# Designing a minibinder against TrbH

The target was the conjugal transfer protein TrbH from *Luteibacter yeojuensis*.

Target sequence: MSVRWLALATTLGVAACSPVKQPARSVADGDPLRTAVVTDIVETMIAMYAPGVTPLAPARAMGGPFETALLGALRGRGYDVLITPGRGAAFDCHVDVLEGPVYRVVVSVGDSRLSRLWVVKGGEAYAGGAWAYRE

Starting binder: MKFTIDINKEELKKLAEFMGFKDSEEEELLKVIKLAVRHYIEETGKKEPSKLTFSDLKGNEKSVKFHVEEN

In silico complex, binder last:
């Protein structure tokens, strides 16, 4: 004897509210680029720097929307991100605009530097090439 | 460093389709590719990538093979 429930199709209402800021210098703060880049940084850092043994000391004030999302994501994955400069690996991140749709993400951890290009086309973001490690 | 890159036209067209570049935008895509190759060479020093891979947010990838000749 099998009991069958009628599967009601539940339509989730989509809140289509998106406060988009569009200055050229805040492209890293745009939805497709910010989330993609933050996720990519966190994943590559976990592969290279164990969260439980690598406290991060921000090298500068990191209070913008991109930096806030990045530091929050790192803390969510178990990194001890210090509130003020102090003991820990010096940590910094920049997103540079190179030409048009091409952006360079640079992450500094201690004396090491990781960088990768990202391309925005048609509202989509693409990672271009592998992360480059230097030092 | 000045260099030129040699890329297969069919692979370039497939990459353009993957990334949403129209046929009239081939020069823009070539500039993107050249920037990515230059970045990797300059950041890693001695390695010359022979394959460049672009990834979207869904995990799909598309690659082009290339050869670099220094000028």
């Amino acid at each position: 004897m099998s009991v069958r429930w009628l599967a009601l199709a539940t339509t989730l209402g989509v809140a289509a509210c998106s406060p988009v800021k569009q200055p050229a210098r805040s492209v890293a703060d745009g939805d497709p680029l910010r989330t993609a880049v933050v996720t990519d940084i966190v994943e590559t850092m976990i592969a290279m720097y164990a969260p439980g043994v690598t406290p991060l000391a921000p090298a500068r004030a990191m209070g913008g929307p991109f930096e806030t999302a990045l530091l929050g994501a790192l803390r969510g994955r178990g990194y001890d991100v210090l509130i003020t400069p102090g003991r820990g690996a010096a940590f910094d991140c920049h997103v540079d605009v190179l030409e048009g749709p091409v952006y360079r993400v640079v992450v500094s951890v201690g004396d090491s530097r990781l960088s990768r290009l990202w391309v925005v086309k048609g509202g989509e973001a693409y990672a271009g090439g592998a992360w480059a490690y230097r030092e | 460093m000045k260099f030129t890159i040699d890329i297969n036209k069919e692979e370039l067209k497939k990459l353009a389709e993957f990334m949403g570049f129209k046929d009239s935008e081939e020069e823009e895509l070539l500039k993107v590719i050249k920037l990515a190759v230059r970045h990797y060479i300059e950041e890693t020093g001695k390695k010359e990538p022979s394959k460049l891979t672009f990834s979207d947010l869904k995990g799909n990838e598309k690659s082009v093979k290339f050869h670099v000749e220094e000028n």

The structures were computed, and each verdict on binding is a prediction drawn from the modeled interface, not a measurement.

## Around the target's Val119 and Tyr126

Round 1 combined the binder mutations M19K and E42K, and the predicted effect was strongly negative. Met19, in helix 1, had rested against the target's Val119 and Tyr126, while Glu42, in helix 2, only grazed target Arg134. The variant could not be placed reliably. Putting a charge against a hydrophobic patch was the likelier cause, although the mutations were not tested separately. The starting sequence remained the working design.

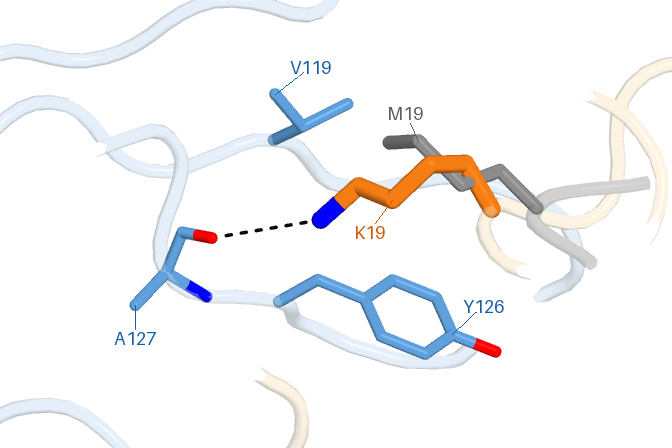
M19K near target Val119, Tyr126 and Ala127, with the old side chain in gray, the new one in orange and target residues in blue. These views use one predicted model apiece and draw its polar contacts as dashes; the discussion ignores those that don't recur across predictions.

In round 2, L35M had a neutral predicted effect and was not kept. Leu35, in helix 2, lay against the target's Glu99 and Val102. Methionine held both contacts and also reached target Leu98, but touching more of the surface brought no evident advantage.

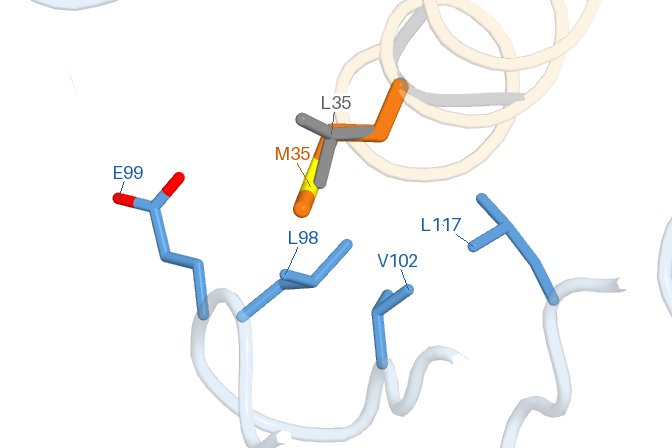
L35M beside target Leu98, Glu99 and Val102, with the old binder laid onto the new pose.

Round 3 tried F54Y, for which the prediction was also neutral. In strand 2, tyrosine preserved phenylalanine's packing against target Val119 and Gly128 and added Tyr126, with small contact shifts elsewhere. The site seemed to accept either aromatic ring, and Phe54 stayed.

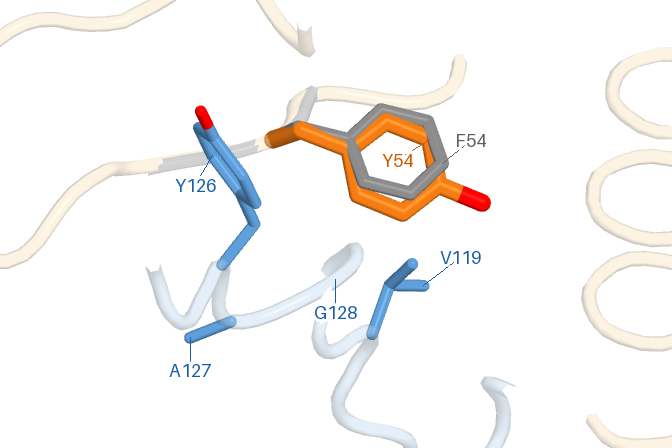
F54Y among target Val119, Tyr126, Ala127 and Gly128.

F18H and D56L came together in round 4, with a large negative predicted effect. In helix 1, His18 still lay against target Tyr126, as phenylalanine had, and made a backbone hydrogen bond to it. In strand 2, Leu56 lost the contact Asp56 had with that tyrosine, and the binder's Leu57 left target Trp118. Either a more polar ring at 18 or a loosened strand end could have been responsible.

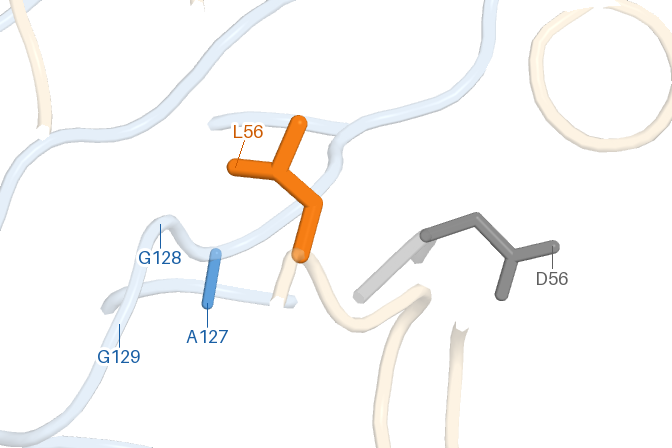
D56L near target Ala127, Gly128 and Gly129, with the old binder overlaid on the new pose.

## The target's Val102 and Lys121

The predicted effect of V32I, in round 5, was negligible. Valine and isoleucine both bridged from helix 2 to the target's Val102 and Val119. Both are hydrophobic and branch at the beta carbon, which may explain why they were interchangeable. The working design kept valine.

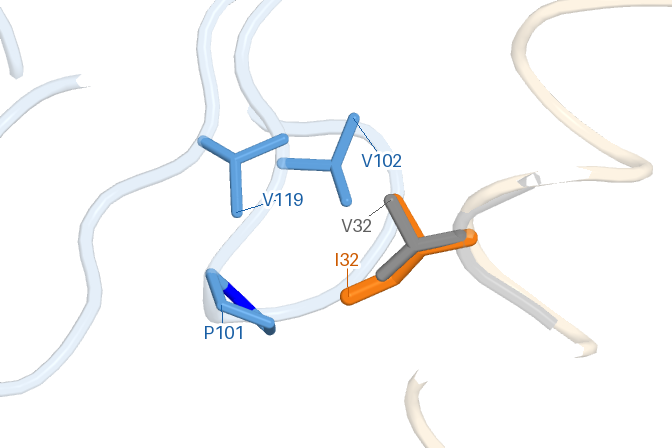
V32I beside target Pro101, Val102 and Val119, with the old binder overlaid on the new pose.

Round 6 paired K31L with V32L, and the prediction was negative. On helix 2, Lys31 had brushed target Glu99, whereas Leu31 only brushed target Trp5. Leu32 held on to the target's Val119 but lost Val102. Leucine branches farther from the backbone than valine or isoleucine and may have fitted less well, though removing a positive charge near Glu99 could also have mattered.

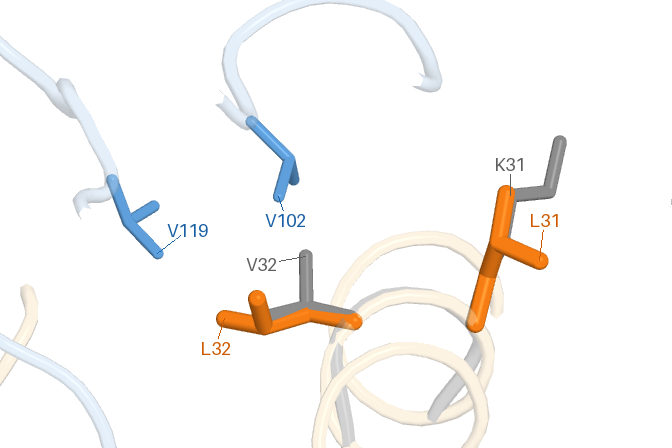
V32L and K31L with target Val102 and Val119, the old binder laid onto the new pose.

G20Q followed in round 7 and was neutral in its predicted effect. Gly20, in the loop after helix 1, had scarcely reached target Lys121. Gln20 formed hydrogen bonds with the target's Lys121 and Tyr126 and leaned on Gly122. Exposed hydrogen bonds often do little more than replace bonds to water, a possible reason for the lack of gain. The mutation was not retained.

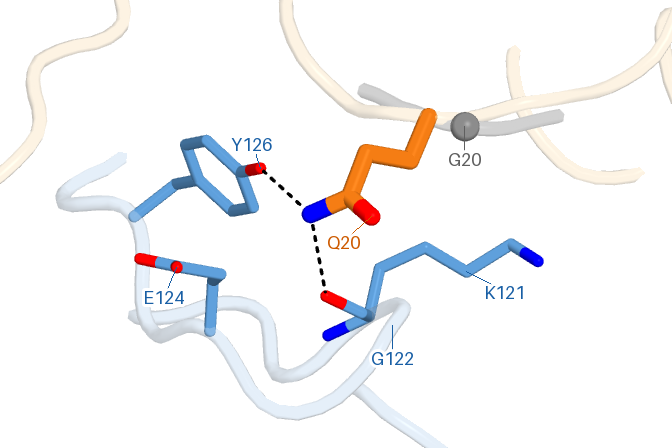
G20Q among target Lys121, Gly122, Glu124 and Tyr126.

## The target-facing side of helix 2

Round 8 introduced Y40W, and the predicted effect was positive. Tyr40 had made no lasting contact with the target, but tryptophan reached its Ala130 and Ala132. Small alanine side chains leave an open, nonpolar surface, which the broader indole ring plausibly covered well. The gain came despite the loss of a hydrogen bond from binder Glu43 to target Ser115. Y40W entered the working design.

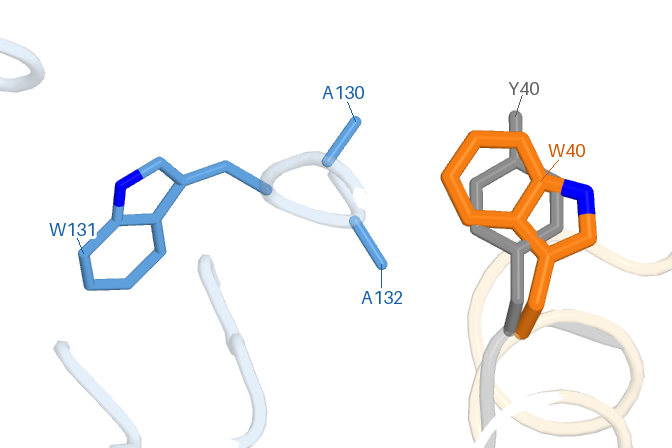
Y40W beside target Ala130, Trp131 and Ala132.

A strongly negative predicted effect followed F18M and V32H in round 9. In the working design, Phe18 both packed against target Tyr126 and made a backbone hydrogen bond to it; Met18 hardly reached it. His32 touched the target's Pro101 and Val102 but gave up Val119. A new salt bridge from binder Lys31 to target Glu99 did not compensate. Losing an aromatic ring and placing a polar group on a hydrophobic patch were both plausible costs.

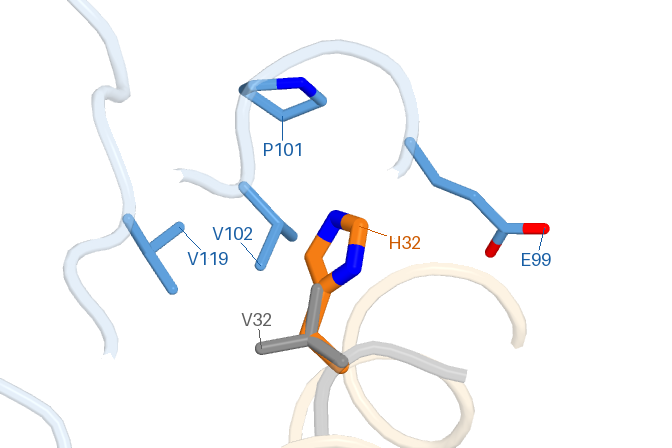
V32H among target Glu99, Pro101, Val102 and Val119.

Round 10 made W40Y and P49A, and the predicted effect came out negative. Returning to tyrosine removed the packing against target Ala130 and Ala132, while loop position 49 had no stable target contact as either residue. This agreed with round 8, although losing the proline might also have affected the binder's fold. Trp40 stayed.

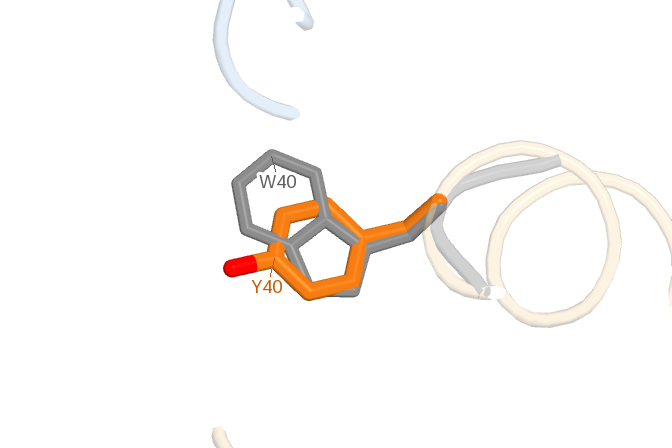
W40Y, with the old binder laid onto the new pose and no target residue close enough to draw.

In round 11, E42D left the prediction essentially unchanged and was set aside. Glu42 had only a glancing contact with target Arg134, and the shorter aspartate had no persistent partner. That marginal contact appeared to contribute little, despite the opposite charges.

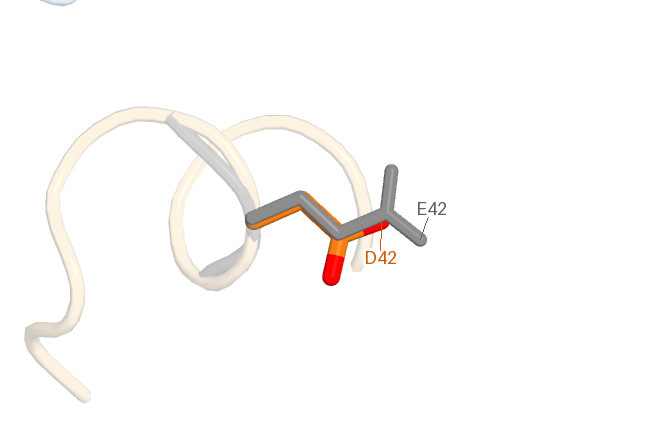
E42D, with no target residue near enough to be shown.

For A36V with H67T, in round 12, the predicted effect was positive. The binder's Ala36 had just grazed target Leu117, whereas valine packed against both that leucine and target Gly128. Position 67, in strand 4, had no steady partner on the target before or after. Binder Glu43 regained its hydrogen bond to target Ser115, while the binder's Val32, His39 and Leu57 lost contact with target Val119, Arg104 and Trp118, respectively. Filling a small hydrophobic gap at 36 was the more direct explanation, but no variant isolated it. Both mutations joined Y40W in the working design.

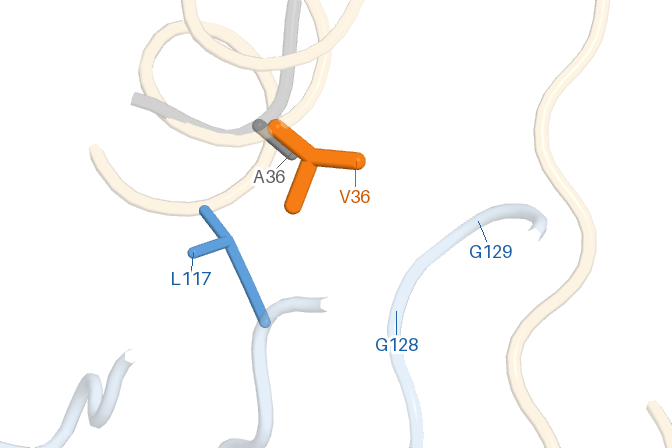
A36V beside target Leu117, Gly128 and Gly129.

Round 13 tested E43L and S55K and returned a negative prediction. Glu43 had formed salt bridges with the target's Arg113 and Arg134 and a hydrogen bond with its Ser115. Leucine could only lie against target Ala132 and Arg134. In strand 2, Lys55 kept serine's backbone pairing with target Ala127, so the lost polar network at 43 seemed the likelier cause.

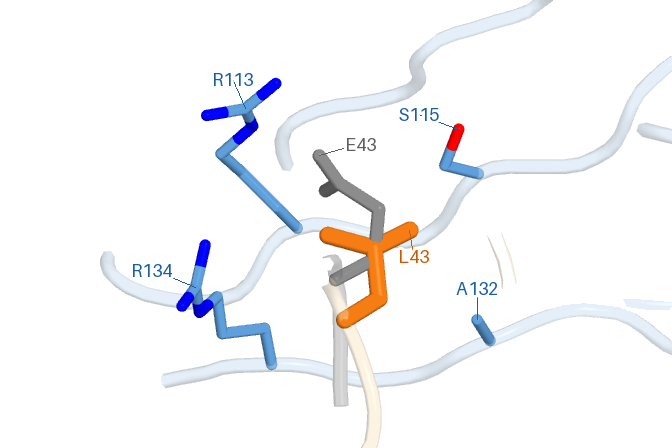
E43L among target Arg113, Ser115, Ala132 and Arg134.

## The binder's loop, polar contacts and paired strand

E25T, in round 14, had a neutral predicted effect and was not adopted. Threonine removed the salt bridge between this loop position and target Lys121, but binder Ser24 picked up a hydrogen bond to that lysine, and binder Phe21 reached target Val119. Either the salt bridge was worth little or its neighbors made up for it.

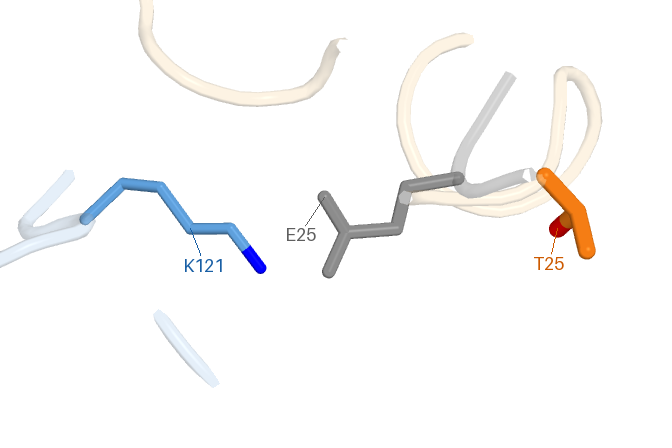
E25T near target Lys121.

With F21Q in round 15, the predicted effect was negative. Both side chains lay against target Lys121, and a backbone hydrogen bond to target Tyr126 shifted from binder Phe18 to Met19. These contacts did not clearly explain the result. The phenyl ring may have helped to organize the binder's own loop.

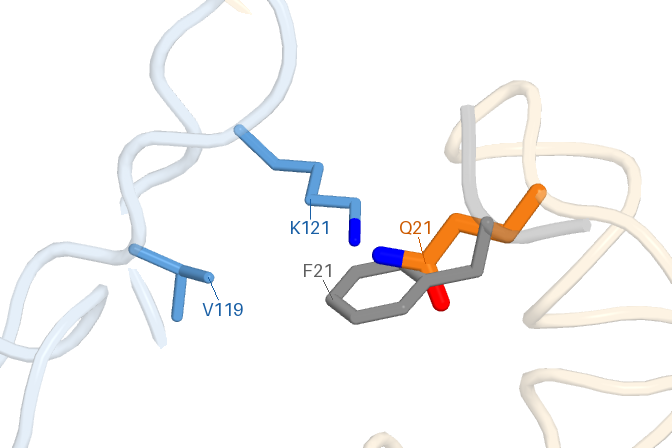
F21Q beside target Val119 and Lys121.

Round 16 combined L35Y and E43D, with a sharply negative predicted effect. On helix 2, Tyr35 kept leucine's contact with target Glu99 but lost Val102. Asp43 still hydrogen-bonded to target Ser115 but no longer bridged to Arg113 or Arg134, suggesting that the charge needed glutamate's extra reach. The binder's His39 also came away from target Ser115 and Arg116. The bulkier residue at 35 and the shorter one at 43 could each have contributed.

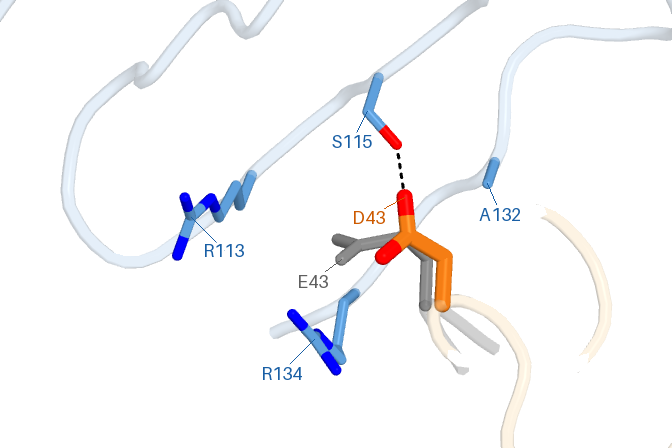
E43D among target Arg113, Ser115, Ala132 and Arg134.

The prediction for G20D with E42N, in round 17, was neutral. Asp20 turned glycine's faint touch on target Lys121 into a backbone hydrogen bond, and Asn42, like glutamate, merely skimmed target Arg134. Both positions again seemed tolerant, and neither mutation was carried forward.

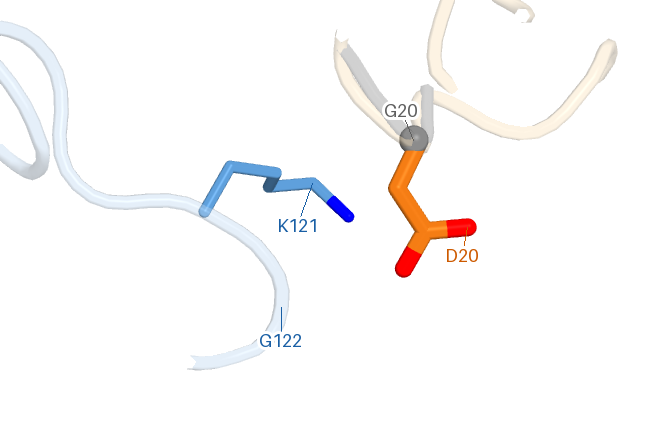
G20D beside target Lys121 and Gly122.

Round 18 made F54T, whose predicted effect was strongly negative. Phe54 had rested on target Gly128, between binder residues that paired with the target's backbone. With threonine, no trustworthy arrangement of the complex emerged. Since tyrosine had been tolerated, this site probably needed a large ring to cover the surface that glycine leaves open, or to support the binder's strand.

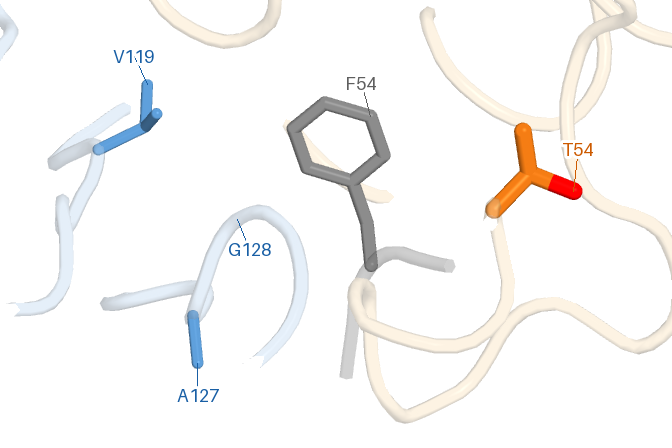
F54T near target Val119, Ala127 and Gly128, with the variant laid onto the earlier design's pose.

## The whole interface

The best design carried A36V, Y40W and H67T. It was predicted to bind better than the starting sequence, and its interface was modeled with confidence.

Final binder: MKFTIDINKEELKKLAEFMGFKDSEEEELLKVIKLVVRHWIEETGKKEPSKLTFSDLKGNEKSVKFTVEEN

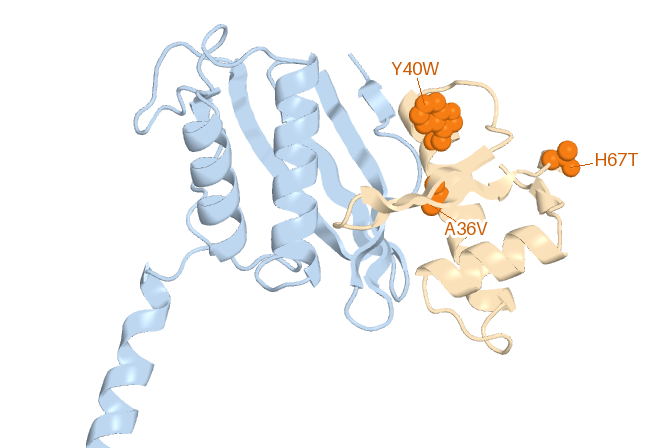
The final complex, with the target in pale blue, the binder in pale orange and side chains that differ from the start as orange spheres.

Along binder helix 2, the predictions favored hydrophobic side chains matched in size to the target: valine or isoleucine at 32 and leucine or methionine at 35 against its Val102, probably valine at 36 against its Leu117, and tryptophan at 40 over its Ala132. They also favored glutamate at 43, long enough to reach target Arg113 and Arg134. Binder His39 engaged target Ser115 nearby but was never varied.

Elsewhere, the favored binder kept Phe18 and Met19 against target Tyr126, Phe21 in the loop, and an aromatic ring at 54, flanked by backbone bonds from its Thr53 and Ser55 to target Gly129 and Ala127. Changes at binder positions 20, 25 and 42 offered no predicted gain. The predictions argued against trading the rings at 21 and 54 for smaller polar groups. With less certainty, because the mutations came in pairs, they also disfavored replacing Phe18 or Glu43, a charge at 19, leucine or histidine at 32, tyrosine at 35 and leucine at 56.